# Reading a nanobody's interface with a bacterial NTF2 family protein

The starting design was a nanobody that sat against a bacterial nuclear transport factor 2 (NTF2) family protein, using its three binding loops (CDRs) and part of its framework. All structures and binding effects described here were computed, not measured, and may be mistaken.

Target sequence: MNSQEGLEYIRGYFDDLFVKRNIDTLDDYLDKSYFDDDIGDPSVDHIQNSKEFLQNLFSCEPAINVEVLDAKVYDAVITAYLEWYKMNSNNRETIRKGVAIFVMNGKQIVKRHTFIYQSSEKVN

Starting nanobody: EVQLQASGGGLVQAGGSLRLSCAASRSFNGGDLSGWYRQAPGKQRELVASIFDEIDTFYPDSVKGRFAISRDNAENTVYLQMNSLKPEDTAVYYCNTATNNYTQFWGQGTQVTVSS

The predicted pose of the binder on its target:
């Protein structure tokens, strides 16, 4: 997988989840051994945990979306630069920017880790 | 790793009120999603309130208008104000918060029992 193919793959992944709202597509993208480093607990079903959270997020913030700004591939690892945002009418509000690392086995994700390097500050 | 500690449960008569608290071991950030869930014996766990970015909230119809979620980032605490309680609200209540990647961290449950 080259970097252009990796970028298209990760864009497809986020499009299926955040544009089409097809949460069950996680069963196709995620390897059955999938491990999210941010969850950390190996006794938790990481696929089911991710599905439940997305269902709750979409109920609470239906305007939430993710843009894949860029991605690079080295060996079986996709490093993706992400921006989380929400739409308010015609205005885009950036929530977070981060870097997500996806460890691949063929066309499935086996491990993920995300580092947020920029968060919006809310003025009350 | 986030540690969460839920408290404030107890026994209350129908029509009464309770306030649940969920203290987090670290500060909340922009984009964090916090929630309260409940599970009664023999039932699936259900969401009762969510808050995104201290502002955007969601409530299912079963509790809308009676429950209010809030988040105090200075105290690292999420609250659930429960009013006009009904026996049907009897359950173990769990809080969670999700951070980067929308990965969830769960607190221990607190029992709420509403007598008729």

Numbering runs sequentially along each chain, without an antibody scheme, and substitutions always refer to the binder.

The binder's Leu33, Ala98, Tyr102 and Gln104 gathered around Phe53 on a target helix, while its Phe52 lay against target Leu57, Glu61 and Ile95. Salt bridges joined binder Asp32, Arg45, Asp53 and Asp56 to target Arg96, Glu52, Lys122 and Lys86, respectively. Each mutant was built from and compared with the best design so far, called the working design.

## The loops around target Phe53

The first mutant, D53T with Y102W, left predicted binding about unchanged. In CDR3, the larger ring reached beyond target Phe53 to Ser50, Leu54 and Arg112, while CDR2 gave up its salt bridge to target Lys122. Gain and loss may have cancelled, and the starting design was kept.

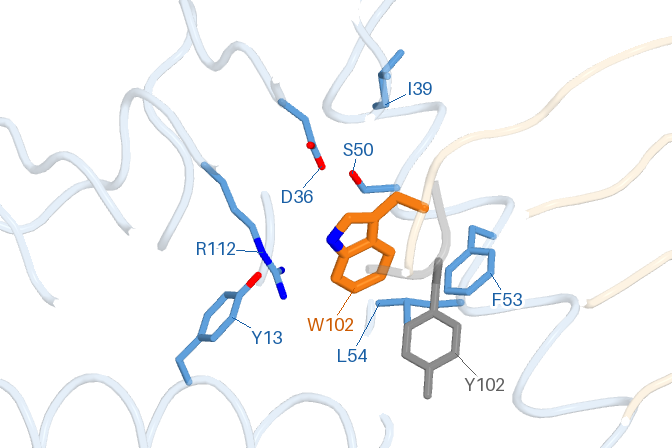
Y102W near target Ser50, Phe53, Leu54 and Arg112, with the old side chain gray, the new one orange and target residues blue. Here and below, any dashes link polar atoms that lie close in one sampled model; a bond that most other predictions lack is treated as absent in the text.

F52E with Y102H came out far behind in the prediction. The binder could no longer be placed reliably, so its new contacts were unknown. Glutamate plausibly suited the CDR2 site poorly, bringing a negative charge toward target Glu61 and the nonpolar Leu57 and Ile95, though the histidine may also have contributed.

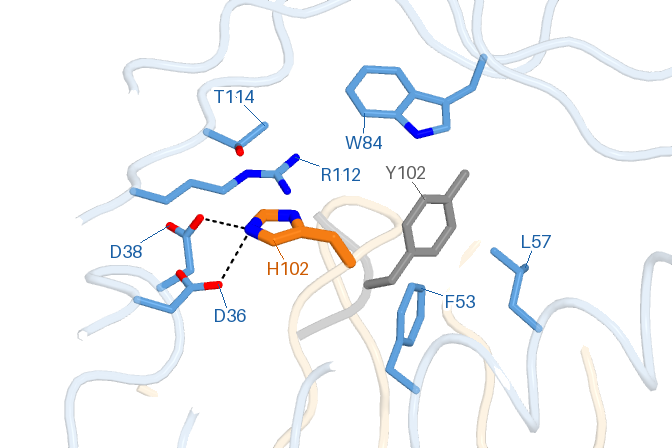
Y102H with target Phe53, Trp84 and Arg112.

Combining L33P and N101Y was predicted to weaken binding greatly, again without a dependable pose. In CDR1, Leu33 had covered target Phe53, Asn56, Leu57 and Cys60, while Asn101 in CDR3 had met target Arg112. Proline restricts the backbone and tyrosine needs more room, so either could have disturbed its loop.

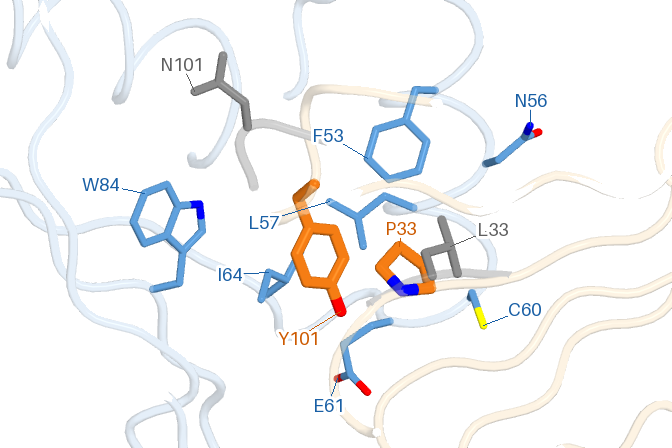
L33P and N101Y laid onto the earlier pose, with target Phe53, Asn56, Leu57 and Cys60.

The mutant carrying L33R, T99G and Q104E fell far behind in the prediction. Its placement was uncertain, but it put charges at two positions that had touched target Phe53, whose nonpolar ring would offer little compensation for displaced water. Glycine may also have loosened CDR3.

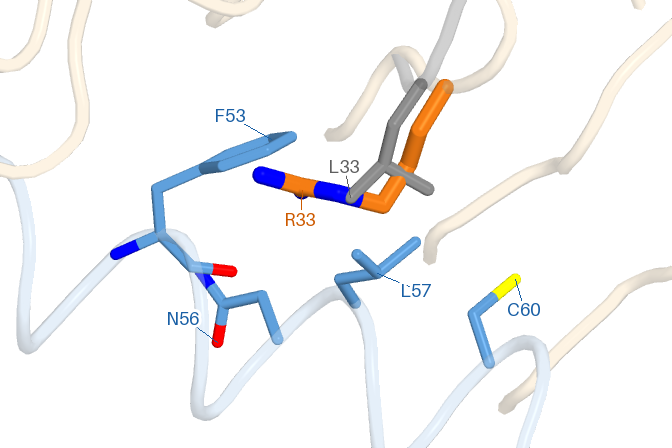
L33R laid onto the earlier pose, beside target Phe53, Asn56, Leu57 and Cys60.

Together, D32I, D53I and Y102F were predicted to strengthen binding greatly, and this mutant became the working design. The pose shifted as two salt bridges gave way to hydrophobic contacts: binder Ile32 met target Phe53, Trp84 and Ile116, and binder Ile53 met target Ile95, Arg96 and Ile116. The binder's Phe102 settled among target Phe14, Phe18, Phe53, Leu54, Trp84 and Arg112, a largely nonpolar pocket that probably suited a ring without a hydroxyl.

Target Asp38 also gained a backbone hydrogen bond with binder Val2 and a salt bridge with binder Arg26. No single substitution could be credited for this rearrangement.

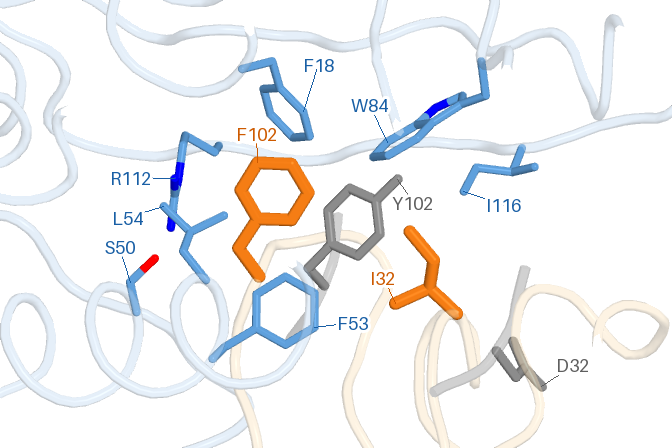
Y102F and D32I among target Phe18, Phe53, Leu54, Trp84 and Ile116.

## CDR2 near target Glu61, and the flanks of CDR3

F58N with T103N came out ahead in the prediction, and both were carried forward. Binder Phe58 had only grazed target Cys60, whereas asparagine hydrogen-bonded to that residue's backbone and to target Glu61. Binder Asn103 kept threonine's hydrogen bond to target Asp36 but left Ile39. Elsewhere, binder Glu54 gained a salt bridge to target Arg96. Small amides seemed to suit these polar sites, although their separate effects were unresolved.

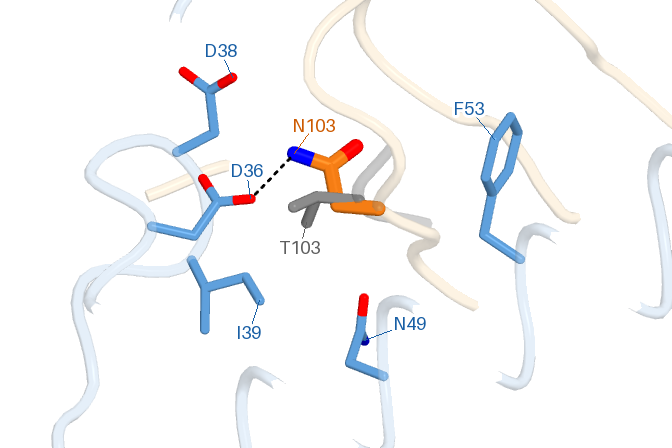
T103N beside target Asp36, Asp38 and Ile39.

The CDR2 pair I55V and D56T made no appreciable difference to predicted binding and was not retained. Valine sat more closely against target Ile95. Threonine removed a negative charge near target Glu61 but also the salt bridge to target Lys86, possibly an even trade of repulsion and attraction.

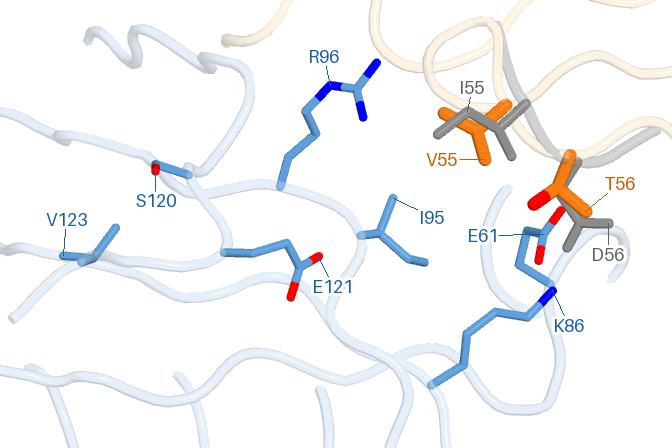
I55V and D56T with target Glu61, Lys86 and Ile95.

A mutant combining F52P, N58Y, A98V and F102L was predicted to weaken binding sharply. No trustworthy pose emerged. It removed both the CDR2 ring lying against target Leu57, Glu61, Ile64 and Ile95 and the CDR3 ring in the pocket. Lost aromatic packing was a plausible cause, but the substitutions could not be separated.

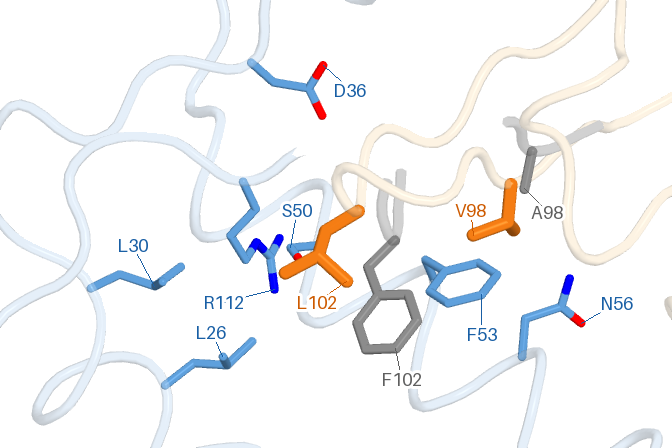
F102L and A98V laid onto the earlier pose, with target Ser50, Phe53, Asn56 and Arg112.

With E54D, D56S, N100A and Q104L, the next mutant came out ahead in the prediction and became the working design. In CDR2, Asp54 preserved the salt bridge to target Arg96, while Ser56 shed both the repulsion from target Glu61 and the bridge to Lys86. In CDR3, Ala100 added a backbone hydrogen bond to target Thr114, and Leu104 kept glutamine's contacts while reaching target Asn56. A closer CDR3 fit may have outweighed the losses, which included binder Asn58's hydrogen bond to target Cys60.

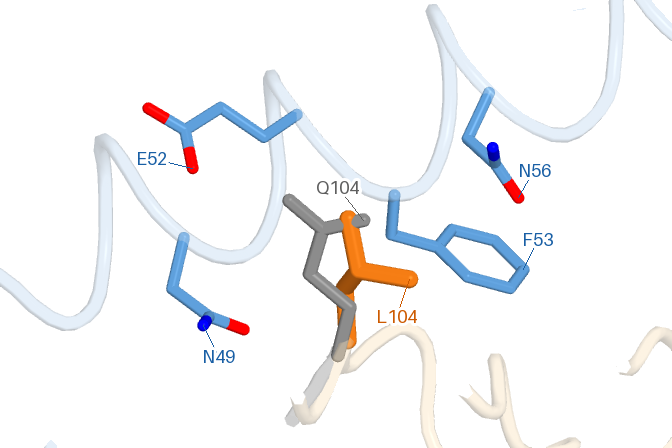
Q104L alongside target Asn49, Glu52, Phe53 and Asn56.

## The target's helix face and its charged neighbours

R26Y, L33F, D54I and S56T together landed far behind in the prediction. Tyrosine forfeited the salt bridge to target Asp38 and found no stable partner, while isoleucine forfeited the one to target Arg96. The new phenylalanine touched target Asn56 and Cys60 but missed Leu57. Unlike the earlier isoleucine substitutions, these gave up charge pairs for little new packing, which probably explained the difference.

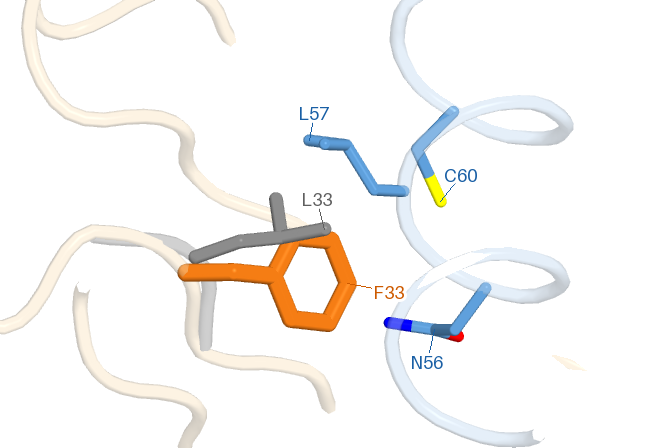
L33F against target Asn56, Leu57 and Cys60.

A98G with T99D came out about level in the prediction, leaving the working design in place. Glycine lost most of alanine's contact with target Phe53, and aspartate brought a like charge near target Asp38. New hydrogen bonds, from binder Asn58 to target Cys60 and binder Asn101 to target Arg112, may have compensated.

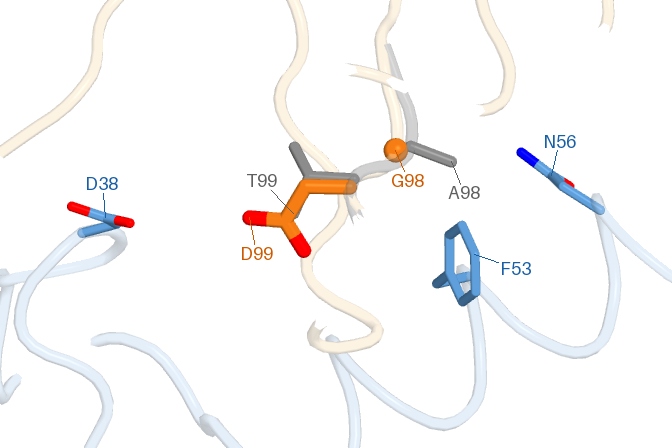
A98G and T99D with target Asp38, Phe53 and Asn56.

The combination of F52Y, A100S and L104V was predicted to weaken binding substantially. Tyrosine lost contact with target Ile95, serine left target Thr114 while gaining Trp84, and the shorter valine no longer reached target Asn56. Binder Asp54 also lost its bridge to target Arg96. Chemically modest changes appeared to add up across the interface.

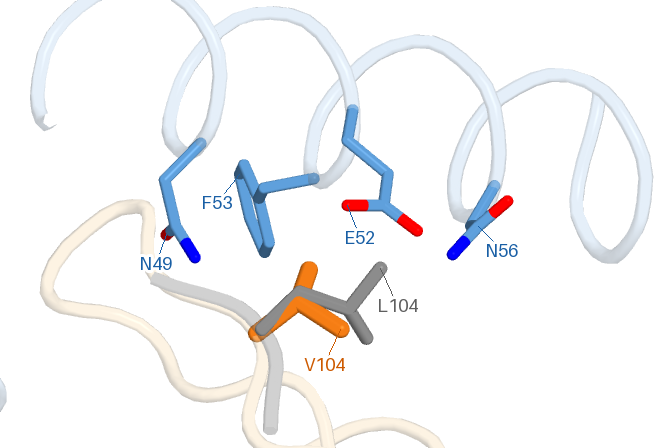
L104V beside target Asn49, Glu52, Phe53 and Asn56.

For N29L with A98G, predicted binding stayed about the same, and neither was kept. In CDR1, Asn29 had only brushed target Thr114, Phe115 and Ile116, so little was lost when leucine found no lasting contact. Glycine again drew away from target Phe53, and two level outcomes suggested that the methyl group of binder Ala98 was dispensable.

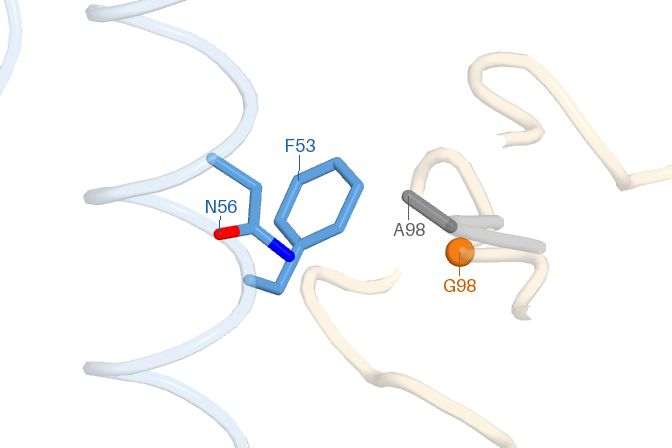
A98G near target Phe53 and Asn56.

## The aromatic pocket and the target's acidic loop

D54E with F102Y came out behind in the prediction. Glutamate maintained the salt bridge to target Arg96. Tyrosine gained a hydrogen bond to target Thr114 and contact with Phe14, but lost Phe18, Leu54 and Trp84. The hydroxyl may have been satisfied at the expense of ring packing, though the CDR2 substitution could have shared the cost.

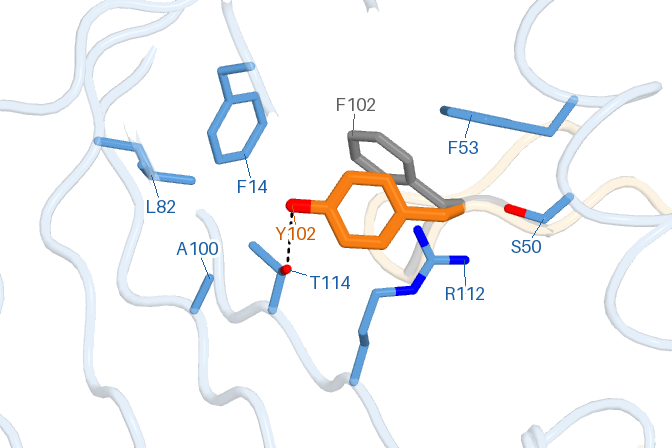
F102Y among target Phe14, Phe53, Arg112 and Thr114.

Pairing T99N with N103E was predicted to weaken binding greatly. Yet asparagine hydrogen-bonded to target Asp36 and Asp38, and glutamate bonded to target Tyr34, Asn49 and Ser50 and formed a salt bridge with Arg112. These gains did not explain the outcome. Confining a carboxylate beside target Asp36 may have been costly, as may the lost contacts of binder Leu33 with target Cys60 and binder Leu104 with target Asn56.

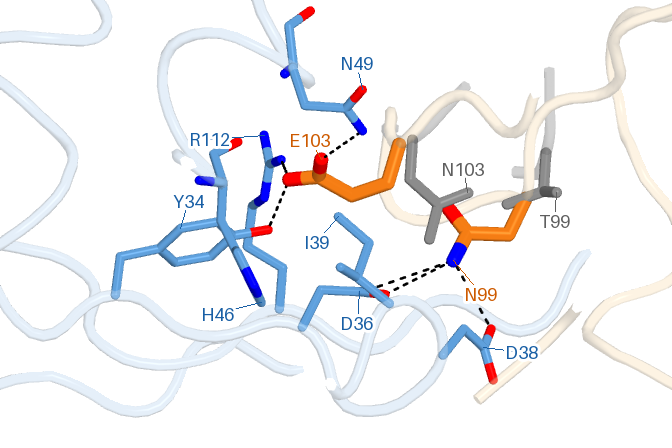
N103E and T99N with target Tyr34, Asp36, Asp38, Asn49 and Arg112.

N58Y with N103R ended up far behind in the prediction. Tyrosine lay against target Ser59 and Cys60, but arginine lost asparagine's hydrogen bond to target Asp36 and scarcely reached Asp38. The pose shifted, separating binder Val2 and Arg26 from target Asp38. Despite its complementary charge, arginine may have been too long for this site.

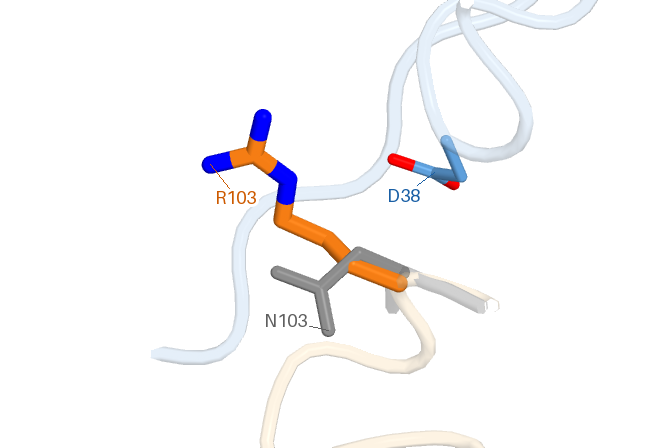
N103R near target Asp38, with the old binder laid onto the new pose.

## The interface as a whole

The best design carried D32I, D53I, E54D, D56S, F58N, N100A, Y102F, T103N and Q104L. It came out far ahead of the start in the prediction, with a confidently modelled interface.

Final nanobody: EVQLQASGGGLVQAGGSLRLSCAASRSFNGGILSGWYRQAPGKQRELVASIFIDISTNYPDSVKGRFAISRDNAENTVYLQMNSLKPEDTAVYYCNTATANFNLFWGQGTQVTVSS

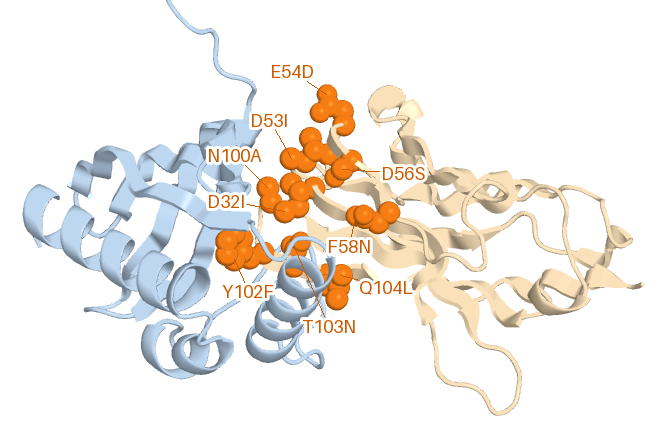
The final complex, with the target pale blue, the binder pale orange and side chains that differ from the start as orange spheres.

Because substitutions came in groups, preferences at single positions remained inferences. The predictions favored a hydrophobic centre: phenylalanine at binder position 102 in the pocket of target Phe18, Phe53, Leu54 and Trp84, supported by binder Ile32. They also favored binder Leu33 and Leu104 along the target helix, and binder Phe52 and Ile53 against target Ile95.

Around that centre, they favored well-matched polar partners: binder Arg26 for target Asp38, an acid at binder position 54 for target Arg96, and a small, neutral hydrogen-bonding side chain at binder position 103 for target Asp36. Alanine at binder position 100 accompanied a backbone bond to target Thr114, while binder positions 29, 55, 56 and 98 appeared more tolerant.

The predictions disfavored mutants that put proline or charge at binder positions 33 and 52, a polar ring or leucine in place of binder Phe102, or a long charged side chain at binder position 103. They tended to favor giving up a salt bridge only when packing was gained or a repulsion was relieved along with it.